Biochemist: The target is a KaiC-like domain-containing protein from Halobacteriales.

Target sequence: MTDPLASLDDASSILFLTPSLGDATNDTCIRLLDPTEPAATNVLFVTFTGSPRDRLEAWIDRAGGRPATAHVVTAGETAGRSDGDGPAPDSVERVGTPSDLTGISIRVSEVLSEWSDTDANSVVCFDSITALLQYVDVETAYEFLHVLTGRLYAFGAKGHFHLDPGAHPDMTVARIQTLFDAMVEADGDDLAVRRQ

Starting minibinder: SREELSEIGEIAMEAVGRKAEENPELTPFEIMYMGDEAFARAVEEWKARGGRADKRELVEKHLRELLEMVLELKRAQ

Predicted structure:
């Protein structure tokens, strides 16, 4: 198999298992956001603690141009502050607290509904389920992710969700992965891809 | 437009908040599901009617239907 990510072309929701994402330069994260046709791609970052500007910069560098639209929904206590020197997204929307899952869900649905009326591809990066689990219990996170992954499918969007498998009990990771069409595990240059 | 979708979203958040106060037996998941689904259904119907329907009426209608369904399912348990 020449490109292990090619089997994900028809997946709507992808669980991205990565042991520790400190920086927005993770090559696999950007590859999952399909940076091949920038003018035809809308990119949504849903962030708790990450740096969406650094992620957008990496995306632009790989794609060779800005996406059609870049939007951020930020839910973390540090979200929305100047968190990098990267290019500005086209819009940023803040949710008052990270535990306001109804607010996050509706804001994401607003974006995806708008984008579903366009010819562009809609791609989503959720960073991260590990961060979400600092604010809500596993059962609440599971139910929220169930709603969110359903919205990706309903609006024809494709998204990946970061989870650090080493930060959680194996049973927690196993339960969460049942919600996703596919999983990608990255450890340095090694990738493992599994469809469900 | 995005502004009009945001209006529908605000209405949905307010409306489901009120239903949660009125129905303390609802779980956090049921509240989140109803709010998001009422938004989605209201947007779909609003678009189908050419963007001219009353946003609040659409949200309240779908939320009422969803609440009835959720309450009926809870009684069946």
């Amino acid at each position: 198999m020449t490109d292990p990510l090619a089997s994900l072309d028809d997946a709507s929701s992808i669980l991205f298992l990565t042991p520790s994402l400190g920086d927005a330069t993770n090559d696999t994260c950007i590859r999952l956001l399909d940076p091949t046709e920038p003018a035809a791609t809308n990119v949504l970052f849903v962030t708790f603690t990450g740096s969406p500007r650094d992620r957008l910069e990496a995306w632009i560098d790989r794609a060779g141009g800005r996406p059609a639209t870049a939007h951020v929904v930020t839910a973390g206590e540090t979200a929305g502050r100047s968190d990098g020197d990267g290019p500005a997204p086209d819009s940023v929307e803040r949710v008052g607290t990270p535990s306001d899952l109804t607010g996050i869900s509706i804001r994401v649905s607003e974006v995806l509904s708008e984008w579903s009326d366009t010819d562009a591809n809609s791609v989503v990066c959720f960073d991260s389920i590990t961060a979400l689990l600092q604010y809500v219990d596993v059962e609440t996170a599971y139910e929220f992710l169930h709603v969110l992954t359903g919205r990706l499918y309903a609006f024809g969007a494709k998204g990946h969700f970061h989870l650090d498998p080493g930060a959680h009990p194996d049973m927690t990771v196993a339960r969460i992965q049942t919600l996703f069409d596919a999983m990608v595990e990255a450890d340095g240059d090694d990738l493992a891809v599994r469809r469900q | 437009s995005r502004e009009e979708l945001s209006e529908i979203g605000e209405i949905a958040m307010e409306a489901v908040g009120r239903k949660a106060e009125e129905n303390p037996e609802l779980t956090p998941f049921e509240i989140m599901y109803m709010g998001d689904e009422a938004f989605a259904r209201a947007v779909e119907e609003w678009k189908a009617r050419g963007g001219r329907a009353d946003k609040r009426e659409l949200v309240e209608k779908h939320l009422r239907e969803l609440l009835e369904m959720v309450l009926e399912l809870k009684r069946a348990q």

Structural biologist: Every structure and binding outcome here is a computational prediction, not a measurement.

Biochemist: The first mutant is p.Phe29Trp, in the binder's second helix, where Phe29 rests against target Glu143. Which way does binding move?

Structural biologist: Downward, by prediction. The mutant has no reliable placement on the target, so its contacts are unknown. Tryptophan's larger ring may not fit here. The starting sequence remains the working design.

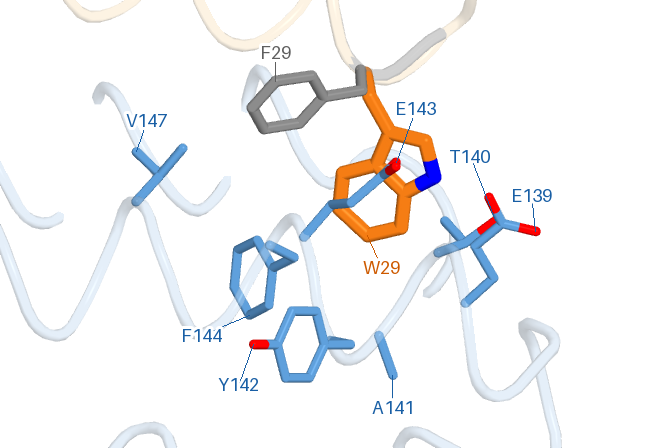
The p.Phe29Trp mutant laid onto the earlier design's pose, with the old side chain gray, the new one orange, and target residues, including Glu143 and Val147, blue. The close-ups each come from a single predicted structure, whose polar contacts are dashed; the discussion ignores those that don't recur across predictions.

Biochemist: In the first helix, binder Met13 lies against target Ile106. Is p.Met13Arg worth pursuing?

Structural biologist: Yes, it is predicted to bind better. Arg13 forms a salt bridge with Asp100 in a target loop, a charge pairing that methionine cannot offer and the likely source of the gain. The working design takes up this swap.

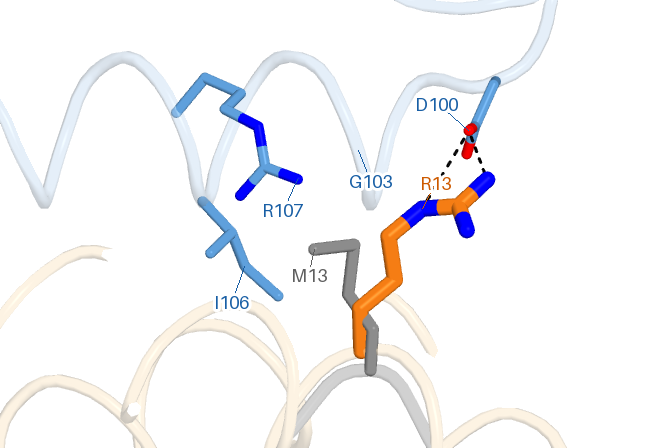
The p.Met13Arg swap with target Asp100, Gly103, Ile106 and Arg107.

Biochemist: Binder Ala12, next door, only grazes target Ile106. Does p.Ala12Met hold on more tightly?

Structural biologist: Seemingly not; its modelled grip loosens greatly. No dependable bound arrangement emerges. Perhaps there is room for alanine's methyl group but not for a long side chain. Ala12 stays.

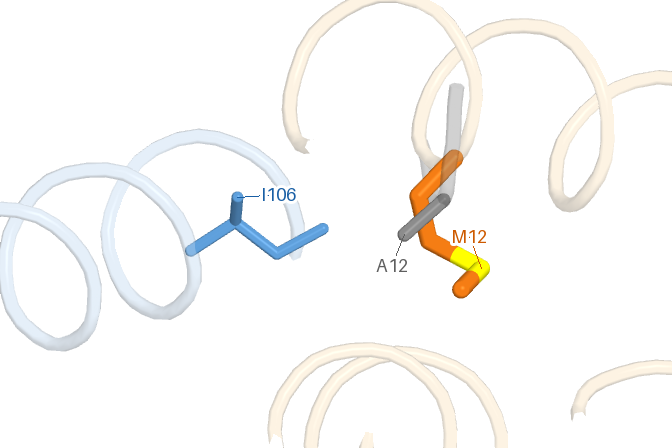
The p.Ala12Met swap beside target Ile106.

Biochemist: Glu10, in the binder's first helix, makes slight contact with target Arg107 and Glu110. Does p.Glu10Asp retain, exceed or fall short of the working design's binding?

Structural biologist: It exceeds it in the predictions. Asp10 forms a salt bridge with target Arg107, although it also sits near the like charge of target Glu110. The shorter side chain may hold its carboxylate in a better position for the arginine. Asp10 is carried forward.

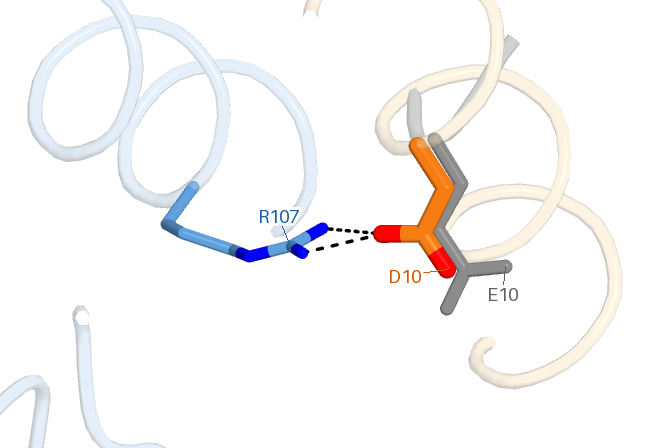
The p.Glu10Asp swap beside target Arg107.

Biochemist: Binder Phe29 now lies against target Glu143 and Val147. What does p.Phe29Arg do to binding?

Structural biologist: It severely impairs predicted binding, and no convincing complex forms. Arginine could in principle pair with the glutamate, but this patch seems to prefer a flat, nonpolar ring against the valine and the glutamate's carbon chain. Phe29 stays.

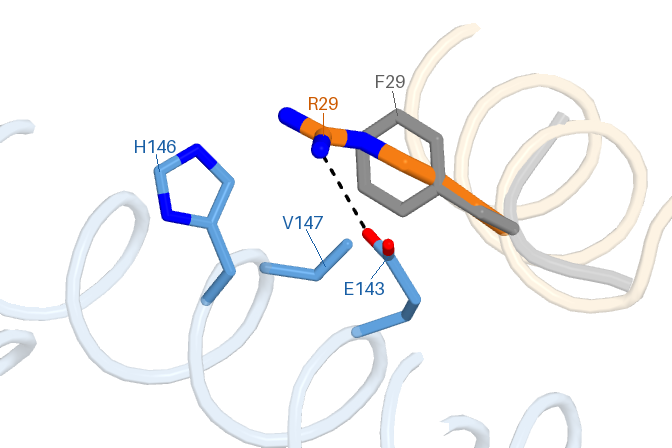
The p.Phe29Arg swap with target Glu143, His146 and Val147.

Biochemist: Binder Arg2, in the first helix, touches and forms a salt bridge with target Glu114. Binder Asp36, in the second, hydrogen-bonds to target Ser105 and Ser109, contacts Val147 and Arg151, and pairs with that arginine's charge. Which direction does p.Arg2Val/p.Asp36Thr take binding?

Structural biologist: Steeply downward, as computed, leaving the binder's position uncertain. Both swaps remove a charge that has a partner on the target, which may explain the loss, but their shares cannot be separated. Neither is kept.

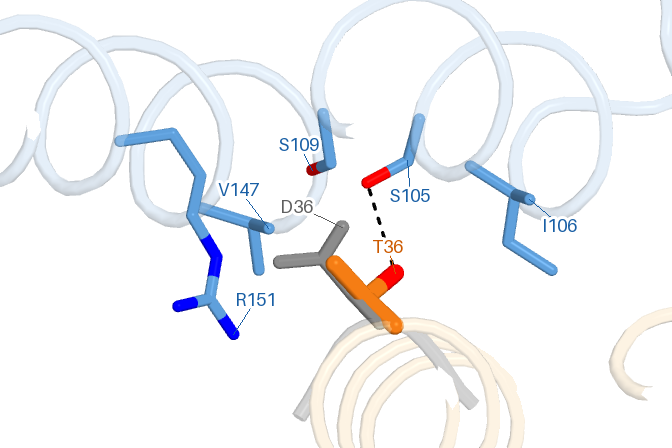
The p.Asp36Thr swap with target Ser105, Ser109, Val147 and Arg151.

Biochemist: Gly9, in the binder's first helix, brushes target Ile106, Arg107 and Glu110. Is p.Gly9Leu worth following up?

Structural biologist: No, it is expected to bind far worse, and it cannot be placed with any certainty. Leucine usually suits a helix better than glycine, but here the absence of a side chain probably lets binder and target approach closely. Gly9 remains.

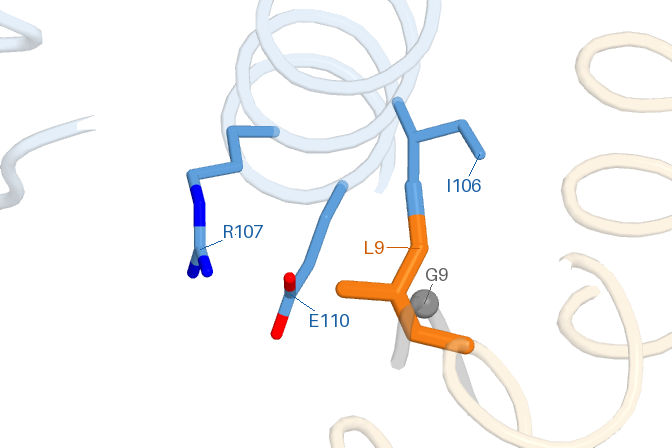
The p.Gly9Leu swap with target Ile106, Arg107 and Glu110.

Biochemist: Binder Asp10 pairs with target Arg107, while binder Asp36 engages target Ser105, Ser109, Val147 and Arg151. Does p.Asp10Glu/p.Asp36Gly grip more tightly?

Structural biologist: Apparently not; its predicted hold is much weaker. Glu10 still makes the salt bridge, but Gly36 only skims target Ile106 and Arg151. Losing the hydrogen bonds and charge of Asp36 is a plausible cause, though the mutant also undoes the helpful swap at position 10. Both aspartates stay.

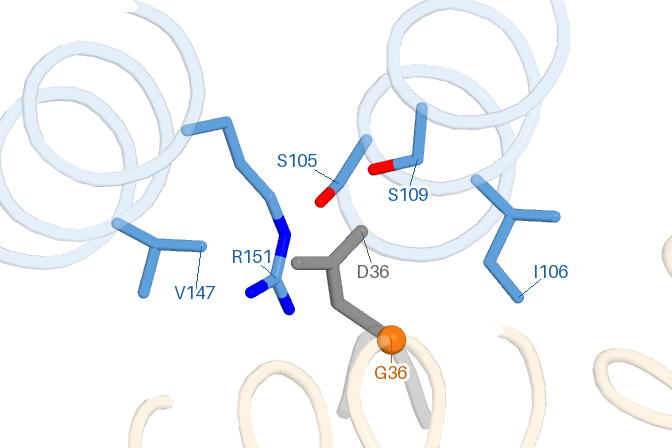
The p.Asp36Gly swap with target Ser105, Ile106, Ser109 and Arg151.

Biochemist: Binder Arg2 pairs with target Glu114, and Phe39, in the binder's second helix, sits against target Ile106, Ser109 and Glu110. How does p.Arg2Asn/p.Phe39Tyr measure up to the working design?

Structural biologist: It falls far short in the predictions. Tyr39 keeps the same neighbours, while Asn2 hardly reaches target Glu110 and Glu114. Binder Ser6 gains backbone hydrogen bonds with target Arg107 and Glu110, and binder Asp36 loses its packing against target Arg151. The lost charge, the added hydroxyl or both could be responsible. Neither swap is adopted.

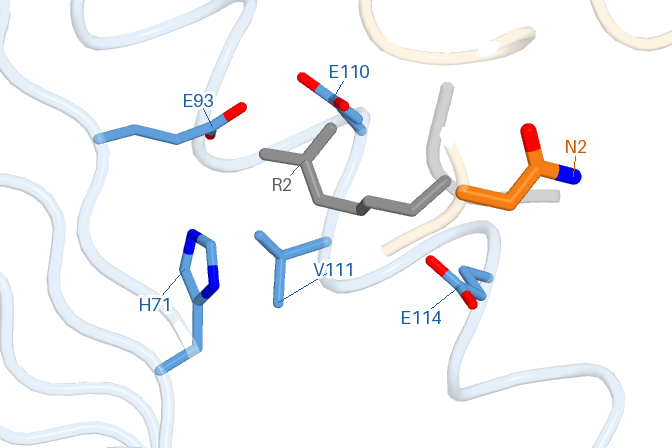
The p.Arg2Asn swap with target His71, Glu93, Glu110 and Glu114.

Biochemist: Ser1, at the binder's tip, has no consistent target contact, and Val43, in its second helix, just grazes target Ser113. What does p.Ser1Met/p.Val43Ala do?

Structural biologist: It greatly enhances predicted binding. Met1 settles against target Glu114, while Ala43 still only grazes Ser113. That target serine gains a contact with binder Phe39 and hydrogen bonds from binder Lys47, although binder Asp36 loses its packing against target Arg151. A smaller residue 43 may let the helix sit closer while methionine extends the interface, but neither swap can be credited alone. Both enter the working design.

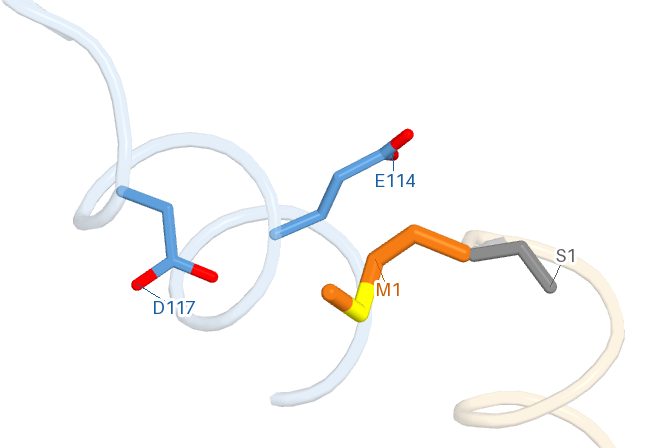
The p.Ser1Met swap with target Glu114 and Asp117.

Biochemist: With binder Ala43 lightly touching target Ser113, which way does p.Ala43Ile shift binding?

Structural biologist: Sharply downward, in the model. Ile43 makes no more of that contact, and three others disappear: binder Met1 with target Glu114, binder Arg13 with target Thr102, and binder Phe39 with target Ile106. This suggests that a bulky, branched residue here disturbs how the whole binder sits. Ala43 stays.

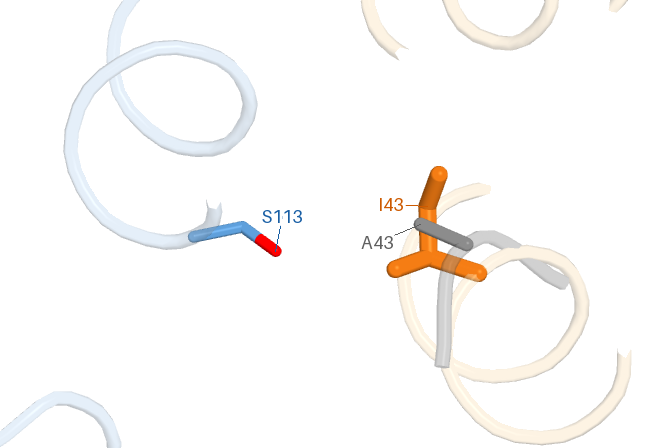
The p.Ala43Ile swap beside target Ser113.

Biochemist: Binder Arg13 pairs with target Asp100 and lies along Thr102 and Ile106. Binder Phe29 covers target Glu143, His146 and Val147. Is p.Arg13Phe/p.Phe29Val worth pursuing?

Structural biologist: No, its computed binding is worse. Phe13 contacts target Asp100, Thr102, Gly103 and Ile106 but cannot form a salt bridge. Val29 meets target Thr140 and Glu143, giving up His146 and Val147. Either the missing charge or the missing ring at position 29 could account for the decline, and the working design is unchanged.

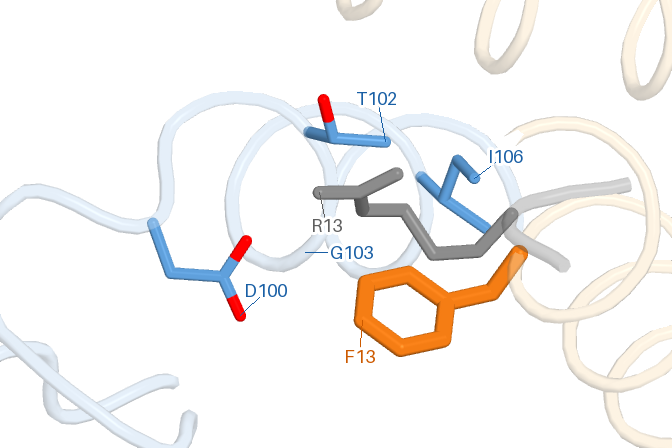
The p.Arg13Phe swap with target Asp100, Thr102, Gly103 and Ile106.

Biochemist: Ala40, in the binder's second helix, is just within reach of target Arg151. Does p.Ala40Glu hold the target more firmly?

Structural biologist: Seemingly not; the modelled grip is far looser. Glu40 lies against target Arg151 and Phe155 without making a salt bridge. Meanwhile binder Met32 loses target Thr102, and binder Asp36 loses target Val147. With binder Asp36 and Glu37 already nearby, another acid may crowd the site and repel its neighbours. Ala40 is retained.

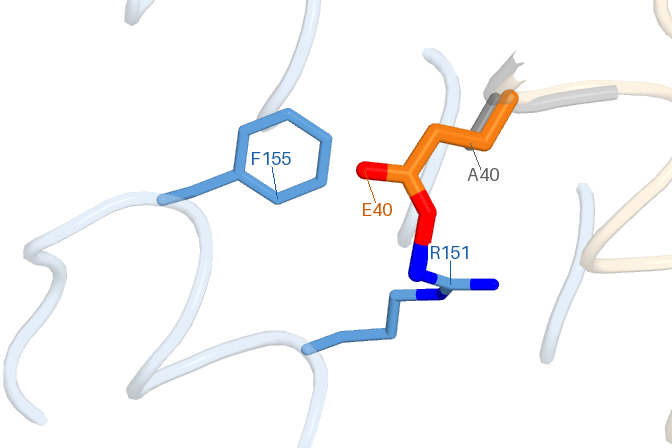
The p.Ala40Glu swap with target Arg151 and Phe155.

Biochemist: Binder Arg2 now hydrogen-bonds to target His71 and rests on Glu114, while binder Ala43 brushes target Ser113. Does p.Arg2Gln/p.Ala43Tyr match, exceed or fall short of the working design?

Structural biologist: It is predicted to fall far short. Gln2 keeps only a faint contact with target Glu114. Tyr43 presses against target Ser113, but binder Leu5 loses that serine, and binder Met1 and Asp36 also lose contacts. The result fits a need for a small residue 43, though removing the arginine may matter too. Neither swap is kept.

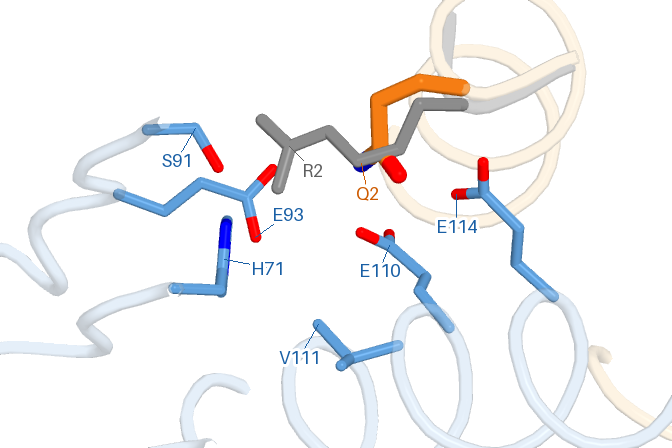
The p.Arg2Gln swap with target His71, Glu93 and Glu114.

Biochemist: Leu5, in the binder's first helix, nestles against target Ser113 and Glu114. What is the effect of p.Leu5Arg?

Structural biologist: It strongly impairs computed binding. Arg5 does gain a hydrogen bond to target Ser113 and a salt bridge with target Asp117. However, binder Met1, Arg2 and Asp36 lose their respective contacts with target Glu114, His71 and Val147. The new polar links seem to come at the expense of the surrounding fit. Leu5 stays.

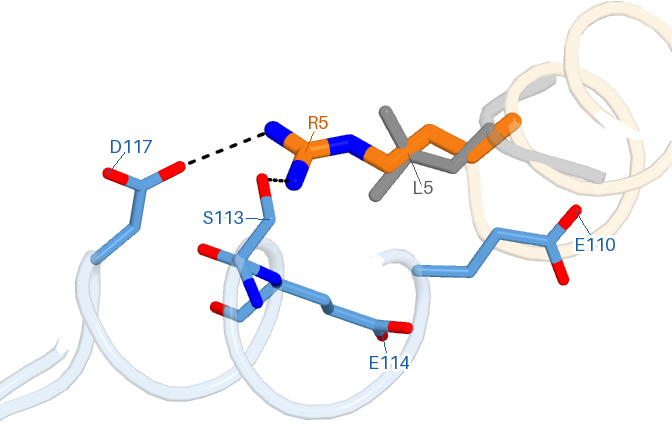
The p.Leu5Arg swap with target Ser113, Glu114 and Asp117.

Biochemist: Tyr33, in the binder's second helix, makes only glancing contact with target Val147. In which direction does p.Tyr33Arg move binding?

Structural biologist: Far downward, by prediction, with no trustworthy bound structure. The tyrosine's slight contact doesn't explain so large a loss. The working design keeps Tyr33.

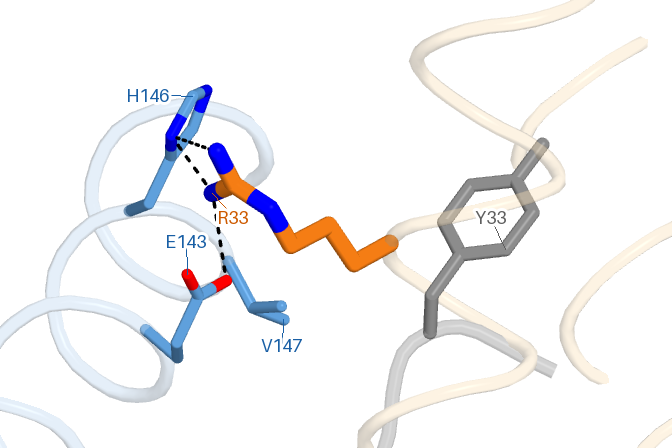
The p.Tyr33Arg swap with target Glu143, His146 and Val147.

Biochemist: Further along that helix, binder Lys47 hydrogen-bonds to target Ser113, including its backbone, and lies against target Asp117 in a salt bridge. Is p.Lys47His worth taking further?

Structural biologist: No, it is expected to bind much worse. His47 scarcely reaches target Asp117, the hydrogen bonds vanish, and binder Met1, Leu5 and Asp36 lose contacts as well. Histidine is shorter and mostly uncharged, so it probably cannot replace lysine's long, charged arm. Lys47 remains.

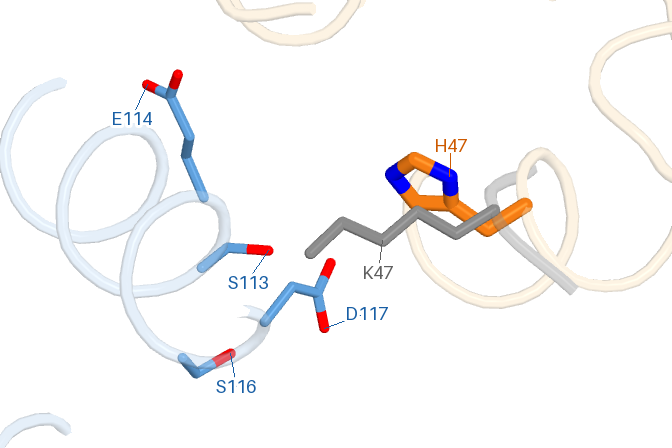
The p.Lys47His swap with target Ser113, Ser116 and Asp117.

Biochemist: Binder Arg13 bridges to target Asp100 and touches Thr102 and Ile106. Does p.Arg13Lys hold on more tightly?

Structural biologist: Seemingly not; its predicted grip stays similar. Lys13 keeps the salt bridge and lies against target Gly103 and Ile106, although binder Phe39 loses its contact with that isoleucine. A positive charge on a long, flexible side chain appears to be what counts. The working design keeps Arg13.

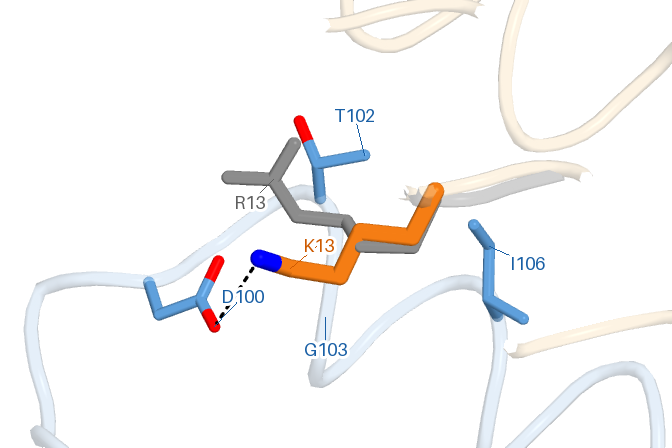
The p.Arg13Lys swap with target Asp100, Thr102, Gly103 and Ile106.

Biochemist: Which design comes out best overall?

Structural biologist: The one carrying p.Ser1Met/p.Glu10Asp/p.Met13Arg/p.Val43Ala. It is predicted to bind far better than the start, with a confidently modelled interface.

Its sequence: MREELSEIGDIAREAVGRKAEENPELTPFEIMYMGDEAFARAAEEWKARGGRADKRELVEKHLRELLEMVLELKRAQ

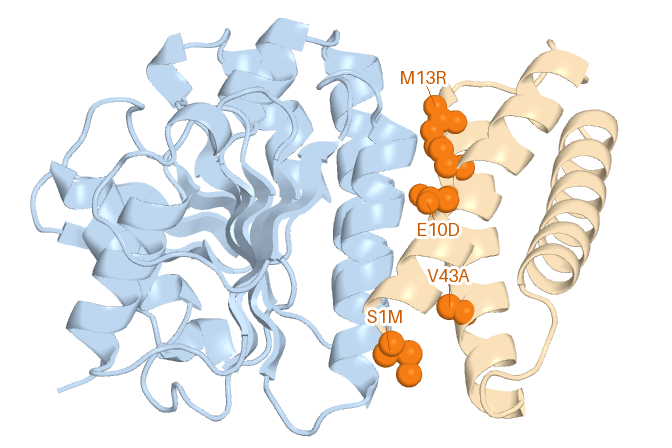
The whole final complex, with the target pale blue, the binder pale orange, and side chains that differ from the start as orange spheres.

Biochemist: So what does this target want from a binder?

Structural biologist: The predictions favor nonpolar packing combined with well-placed charges. For packing, binder Phe39 lies over target Ile106 and its helical neighbours, binder Met32 meets target Leu101 and Phe144, and binder Phe29 covers target Glu143, His146 and Val147. Binder Met1 and Leu5 extend the contact around target Glu114. Of these, only positions 5 and 29 are swapped on their own, so the evidence for leucine and phenylalanine there is the most direct.

For charge, they favor a binder with aspartate at 10 for target Arg107, arginine or lysine at 13 for target Asp100, and lysine at 47 for target Ser113 and Asp117. Binder Asp36 ties together target Ser105, Ser109 and Arg151, with binder Glu37 sharing that arginine, and binder Arg2 reaches target His71 and Glu114. Every mutant that replaces Arg2 or Asp36 fares far worse, though always with a second swap present.

The predictions also favor keeping binder positions 9, 12, 40 and 43 small, and keeping Tyr33 despite its light contact. They argue against arginine at 5, 29 or 33, tryptophan at 29 and another acid at 40. An opposite charge nearby is not reason enough for a swap if it unsettles the contacts around it.